# A minibinder against dihydrodipicolinate reductase

The starting design is a 70-residue helical minibinder that sits on strands and loops of dihydrodipicolinate reductase from Alphaproteobacteria.

Target: MTRFPWLLLFLFSAIWLGGGSTSSVAAQILTPQQISQQIVGRKLTASRMGMRVDMTYEPDGTVSMTSLLMSGSGSWSYSANGICMMMTSGPRRGKTCVTFEPLGQGRYVNSEGITLTVRE

Starting design: EEEEELDRGLTDEEAWRIAYRMEYDAMGGPPEEFDEDYERFRRKSPPSPEQKREIRRLARIARRIARAAQ

Modelled complex:
Amino acid sequence: MTRFPWLLLFLFSAIWLGGGSTSSVAAQILTPQQISQQIVGRKLTASRMGMRVDMTYEPDGTVSMTSLLMSGSGSWSYSANGICMMMTSGPRRGKTCVTFEPLGQGRYVNSEGITLTVRE
Amino acid sequence: EEEEELDRGLTDEEAWRIAYRMEYDAMGGPPEEFDEDYERFRRKSPPSPEQKREIRRLARIARRIARAAQ
């Protein structure tokens, strides 16, 4: 009267090949924190249709613009999802608010369709 | 070539007005104030040779856009 009970243990190699779900890209517009880190204080070149305007949103709330033929200055502040500016010199009048969408490699497009490139 | 065609008949005075209009509009200038603003600008010092070259480049761009809209 002899019996051999054998229990076969299955080795579980639980390799979680984690869901290779592609990262859902919701790279839409910059938040105010991202604007403060990526846009404010930087020398920018705004371009459209071969025109170039050099501009800077200074941390002290001033903004400057310089093109080939004209220049302007004014003030800016954060909005919920962008920057609002009010130029006090130059041809632009009234309050202008824009958002920024990143294009990568220091390039952005704003909600007016203007491409901006960080120069430094 | 196309660049020479866009330059044909383009005087320095015409190129200045065209380039200034482009920048004025891009900066959001009110259209009804353009002529007064431009006359004020034109009383300033004449441009450097490098600025003249860039002014004509801008004017050629504006002419190209106008031709494409025909």
């Amino acid at each position: 009267m002899t019996r051999f009970p054998w229990l076969l243990l299955f080795l579980f190699s639980a390799i979680w090949l984690g869901g290779g779900s592609t990262s859902s890209v919701a790279a839409q517009i910059l938040t105010p924190q991202q604007i403060s880190q990526q846009i404010v204080g930087r020398k920018l070149t705004a371009s459209r249709m071969g025109m170039r305007v050099d501009m800077t949103y200074e941390p002290d709330g001033t903004v400057s613009m310089t093109s080939l033929l004209m220049s302007g200055s004014g003030s800016w502040s954060y909005s919920a999802n962008g920057i609002c500016m009010m130029m006090t010199s130059g041809p632009r009048r009234g309050k202008t608010c824009v958002t920024f969408e990143p294009l990568g490699q220091g390039r952005y497009v704003n909600s007016e369709g203007i491409t901006l490139t960080v120069r430094e | 070539e196309e660049e020479e065609e866009l330059d044909r008949g383009l005087t320095d005075e015409e190129a200045w007005r065209i380039a200034y209009r482009m920048e004025y509009d891009a900066m959001g200038g009110p259209p009804e104030e353009f002529d007064e603003d431009y006359e004020r600008f034109r009383r300033k010092s004449p441009p450097s040779p490098e600025q003249k070259r860039e002014i004509r480049r801008l004017a050629r761009i504006a002419r190209r856009i106008a031709r494409a809209a025909q």

Binder helix 2 lies across the target's Met51, Leu69, Met70 and Pro91, while helix 4 runs past target residues Met49 to Met51, Leu68 and Leu69. All structures and outcomes here are computed predictions, untested by experiment. Each step mutates the running best, initially the starting design, and is carried forward only where stated.

## Helices 3 and 4 on the target's loops

Step 1 makes I65L in helix 4, where Ile65 rests on the target's Met49. The design ranks about the same. Leu65 only grazes Met49, which suggests that close packing here contributes little.

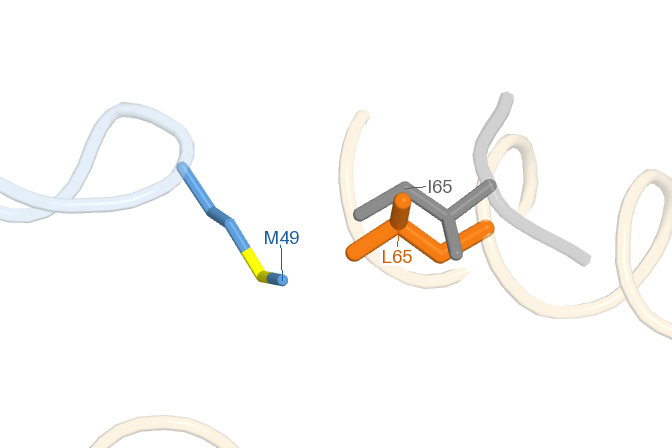
I65L beside target Met49, with the old side chain gray, the new one orange and the target blue. Throughout, dashed lines are the polar contacts of just the one model drawn; only those that persist from model to model count as bonds in the text.

In step 2, F41Y adds a hydroxyl to a helix 3 ring lying against the target's Leu69. Computed binding holds level. Tyr41 keeps the contact, so either ring seems to serve.

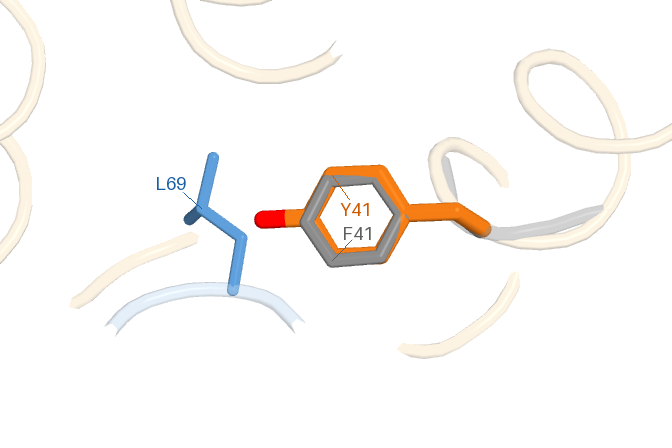
F41Y beside target Leu69.

Step 3 pairs E54V and I55F, replacing residues that touch the target's Leu68 and Leu69, respectively. The pair is predicted to bind worse. Both new side chains meet Leu69, while binder Tyr20 and Phe41 lose it. Crowding may be responsible, though neither mutation is isolated.

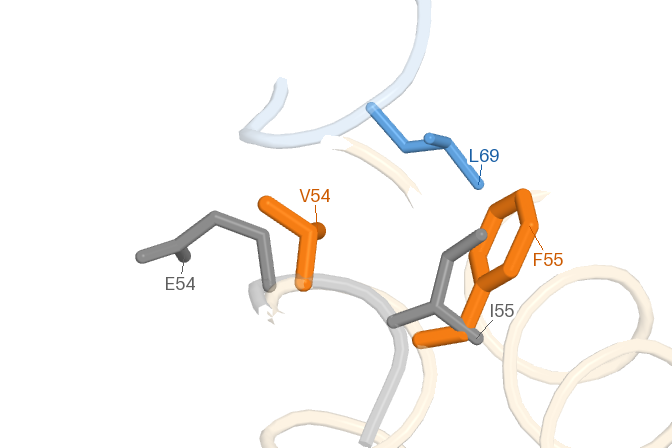
E54V and I55F near target Leu69, with the old binder overlaid on the new pose.

Step 4, E54S, shortens the glutamate lying against the target's Leu68. The ranking is essentially unchanged. Ser54 hardly reaches Leu68, and binder Arg57 loses its hydrogen bond to the target's Gly50 backbone, so neither contact appears essential here.

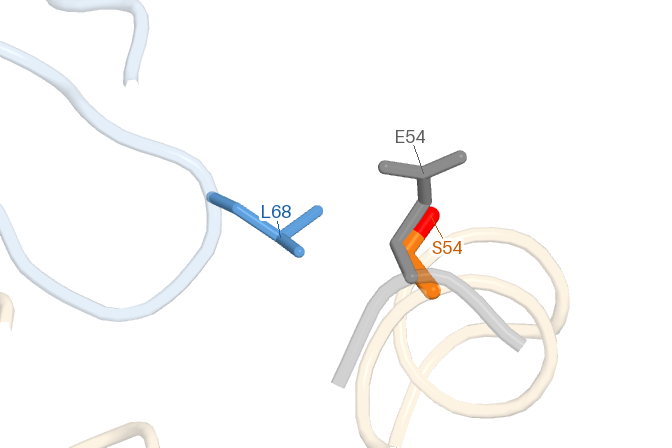
E54S near target Leu68, with the old binder overlaid on the new pose.

## Helix 2 and neighbouring helix 3

Step 5 makes E23D. Glu23 hydrogen-bonds to the target's Ser67 and the backbone of Leu68 and Leu69, and leans on both leucines and Met70. Computed binding goes up, and this becomes the running best. Asp23 keeps those hydrogen bonds and lies against Met51 and Leu69, while binder Met27 gains the target's Ser67 and Ser71. The shorter acid may let the helix settle closer.

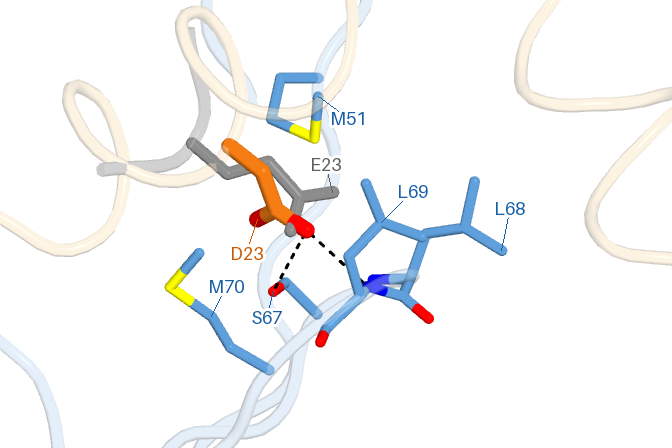
E23D among target Met51, Ser67, Leu68, Leu69 and Met70.

Step 6 combines D25E and A26L. Asp25 has no lasting contact, and Ala26 touches the target's Met51. The result is a far better predicted binder, and both mutations are carried forward. Leu26 nestles among the target's Ser47, Arg48, Met51, Arg52, Val53 and Ile114, whereas Glu25 just brushes Arg48. Filling this partly hydrophobic site is the likely gain, although the two effects are not separated.

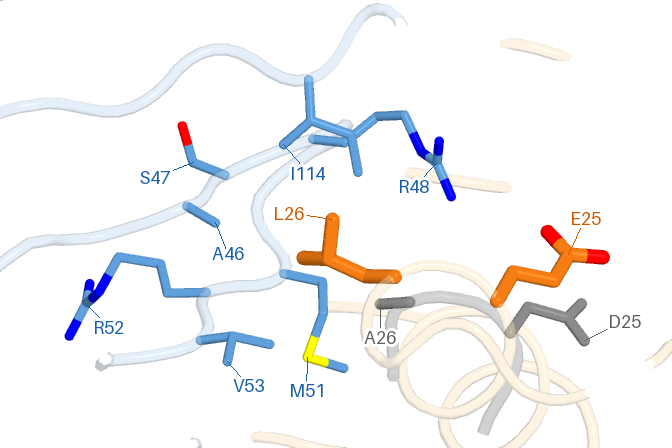
A26L and D25E near target Ser47, Arg48, Met51, Arg52, Val53 and Ile114.

Step 7, D37M, replaces a helix 3 aspartate that skims the target's Pro91. The variant is equivalent by the score. Met37 finds no steady partner, so its hydrophobic surface probably goes unused.

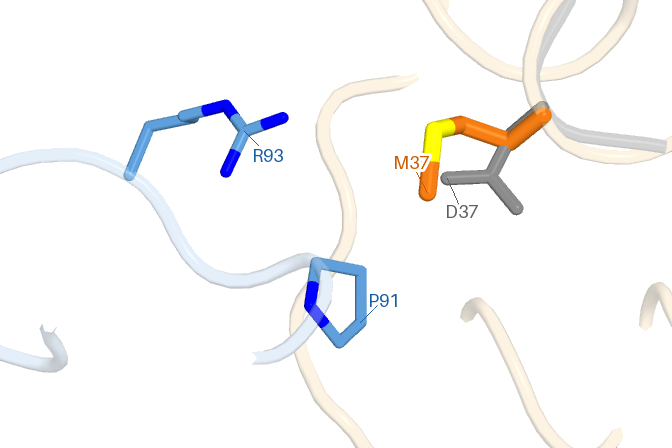
D37M near target Pro91 and Arg93.

In step 8, Y20H changes a ring resting on the target's Leu69 and Met70. Predicted binding stays much the same. His20 retains only Met70, suggesting that the Leu69 contact is dispensable at this position.

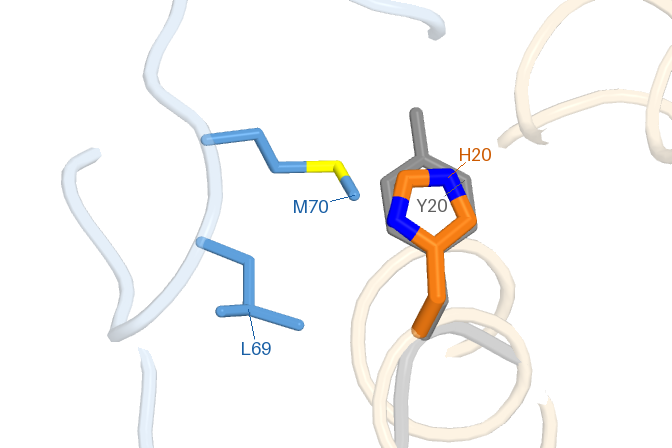
Y20H beside target Leu69 and Met70.

Step 9 makes D23S. In the running best, Asp23 touches the target's Met51 and Met70 and hydrogen-bonds to Ser67 and the Leu69 backbone. This design ranks worse. Ser23 keeps all of these except the backbone bond. A carboxylate can probably bridge serine and backbone in a way that a short hydroxyl side chain cannot.

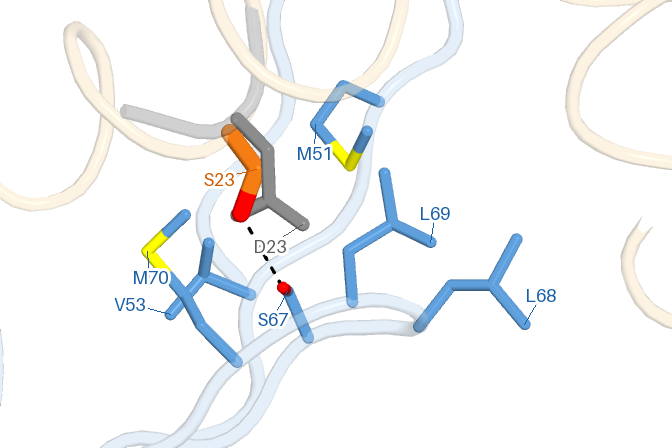
D23S among target Met51, Ser67, Leu69 and Met70.

Step 10, A19G, removes a methyl group that lightly touches the target's Met51 and Leu69. Computed binding goes down sharply. Gly19 still grazes Leu69, but binder Tyr20, Met22 and Asp23 lose the target's Leu69, Met49 and Met51, respectively, as other contacts form. Glycine's flexibility may loosen helix 2.

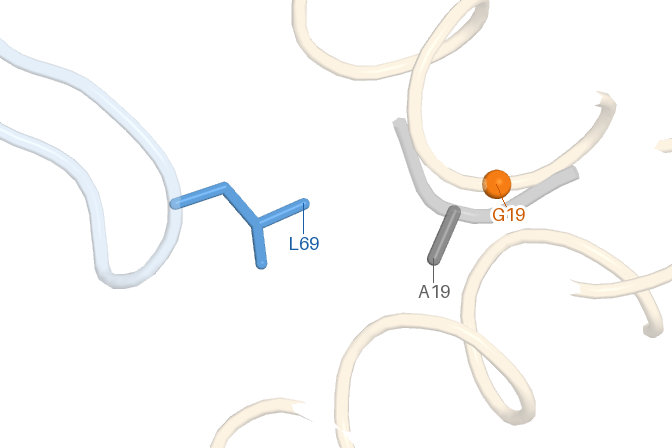
A19G beside target Leu69.

## Across helices 2 to 4 and the loop after helix 2

Step 11 combines G29L, Q51M and R57L. Gly29 skims the target's Pro91 and Arg92, while Gln51 and Arg57 hydrogen-bond to the target backbone at Leu68 and Gly50, respectively. The combination is far inferior by the score. Met51 still touches Leu68, Leu57 makes no steady contact, and Leu29 brushes the target's Met70. Lost hydrogen bonds, a strained binder loop or both could explain the drop.

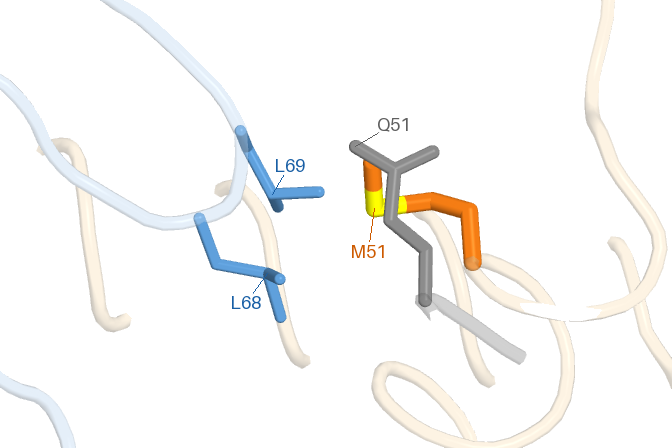
Q51M beside target Leu68 and Leu69.

Step 12 brings A19S, E25P and L58I. Ala19 grazes the target's Met51 and Leu69, Glu25 grazes its Arg48, and Leu58 sits on its Gly50 and Met51. The design is predicted to bind far worse. Ser19 and Pro25 make only glancing contacts, and Ile58 keeps just Met51. Binder Asp23 and Met27 lose their hydrogen bonds to the target's Leu69 and Arg92. Proline plausibly distorts helix 2, though the other mutations may contribute.

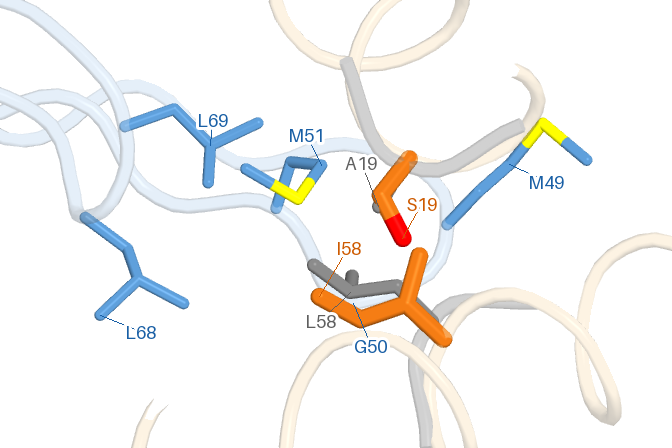
L58I and A19S near target Gly50, Met51 and Leu69.

Step 13 makes E25F, G29Q and E33M. Glu25 and Gly29 scarcely reach the target, but Glu33 forms a salt bridge with its Arg93. This is a much poorer predicted binder. Met33 trades the bridge for contact with the target's Pro91, Gln29 skims its Met87 and Arg92, and Phe25 has no steady partner. The missing charge and the loss of the loop glycine are both plausible causes.

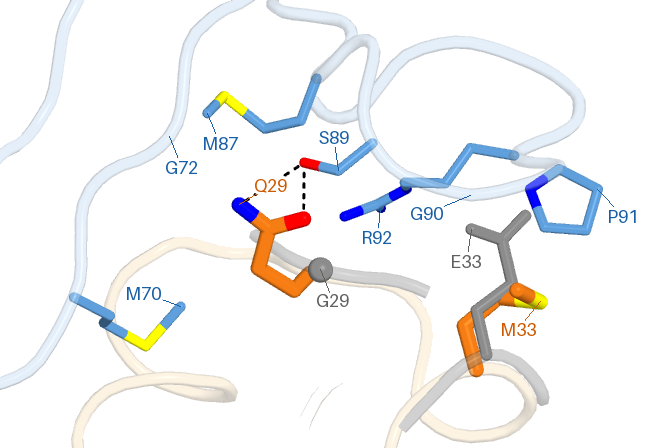
G29Q and E33M near target Met87, Pro91 and Arg92, with the old binder overlaid on the new pose.

Step 14 joins L26F, M27F and E33D. Leu26 occupies the site by the target's Val53 and Ile114, Met27 touches its Val53, Met65, Met70, Ser71 and Pro91, and Glu33 pairs with its Arg93. The variant ranks far worse. Phe26 stays in the site, Phe27 packs only against the target's Met65 and Arg92, and Asp33 loses the salt bridge. Rigid rings may fit poorly and the shorter acid may not reach, but the effects cannot be separated.

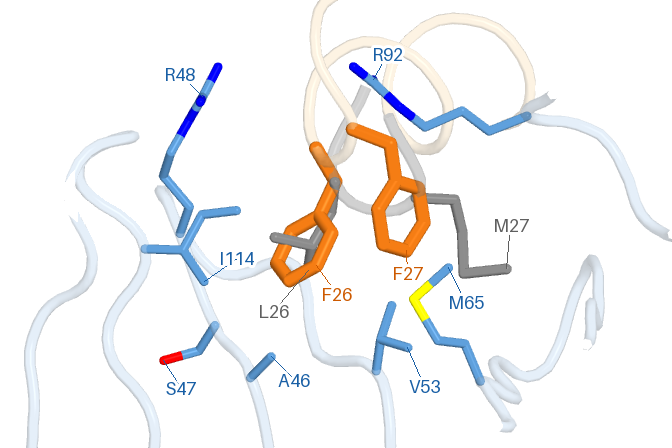
L26F and M27F among target Arg48, Val53, Met65, Arg92 and Ile114.

## The edges of the interface

Step 15, I61V, trims a helix 4 side chain that touches the target's Met49. Computed binding is about unchanged. Val61 only brushes Met49, so this contact seems minor.

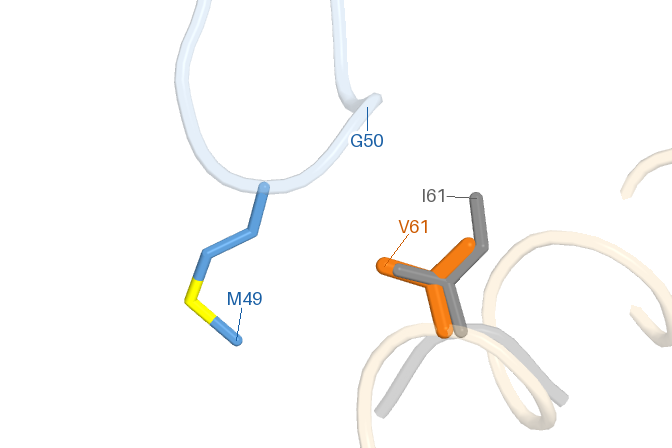
I61V near target Met49 and Gly50.

Step 16 combines E1D, W16Q and I65L. Of the old residues, only Ile65 steadily touches the target, at Met49. The design is superior by the score and becomes the running best. Leu65 rests on Met49, while Asp1 and Gln16 make no lasting contact. The contacts do not explain the gain, and I65L alone is neutral in the starting design.

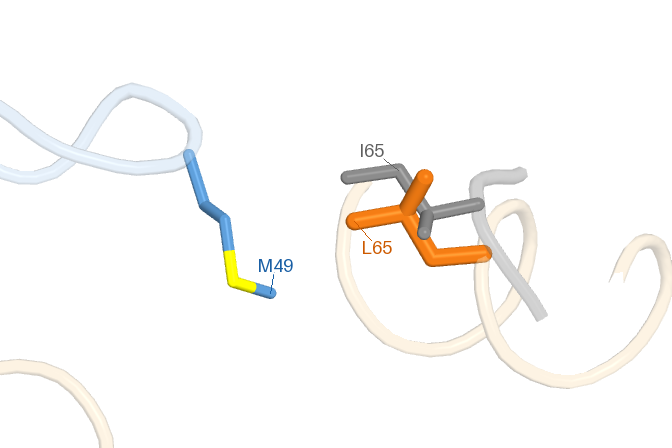
I65L beside target Met49.

In step 17, D37P replaces the aspartate that grazes the target's Pro91. Computed binding goes down. Pro37 has no steady contact, and binder Met22 loses the target's Met49. Since methionine is tolerated here, proline probably acts by disturbing helix 3.

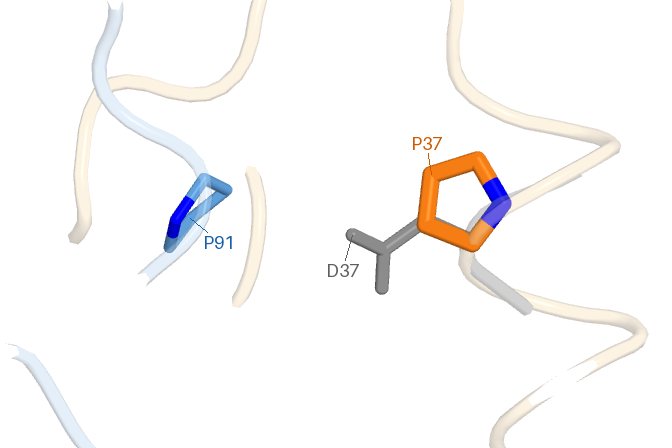
D37P near target Pro91.

## The middle of helix 2

Step 18 pairs D23L and L26M. Asp23 hydrogen-bonds to the target's Ser67 and Leu69 backbone, and Leu26 sits against its strands. The pair is predicted to bind much worse. Leu23 touches the target's Met51, Leu69 and Met70 without those bonds, while Met26 gains its Ala46 but loses Arg48 and Arg52. A cost for losing the acid would agree with step 9, though L26M may share the responsibility.

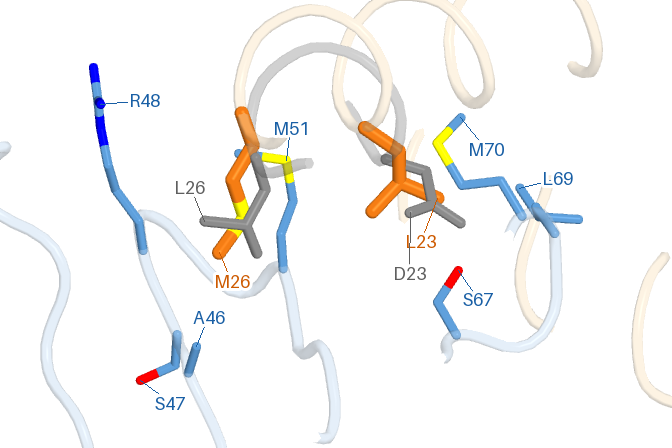
L26M and D23L among target Ala46, Arg48, Met51, Ser67, Leu69 and Met70.

## The whole interface

The best design overall comes from step 16 and carries E1D, W16Q, E23D, D25E, A26L and I65L. It ranks far better than the start, and its interface is predicted with confidence.

Final design: DEEEELDRGLTDEEAQRIAYRMDYELMGGPPEEFDEDYERFRRKSPPSPEQKREIRRLARIARRLARAAQ

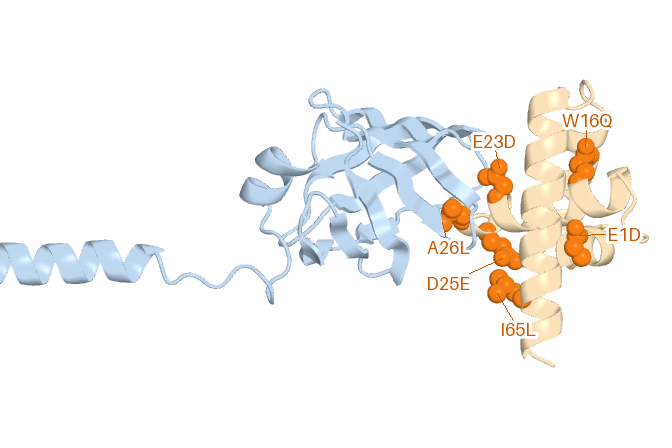
The final complex, with the target pale blue, the binder pale orange and side chains that differ from the start as orange spheres.

The predictions favor an interface centred on binder helix 2. At position 23, aspartate bonded to the target's Ser67 and Leu69 backbone outranks both glutamate and serine. Combined mutations point, less directly, to leucine at 26 against the target's Met51, Val53 and Ile114, flexible methionine at 27, and glutamate at 33 opposite its Arg93.

Around this core, the predictions favor keeping alanine at 19 and, more tentatively, glycine at 29 and hydrogen-bonding side chains at 51 and 57. Binder positions 20, 41, 54, 61 and 65 tolerate modest changes. The predictions argue against glycine at 19, proline within helices 2 and 3, paired aromatic rings at 26 and 27, and hydrophobic replacements for residues that form hydrogen bonds or salt bridges with the target.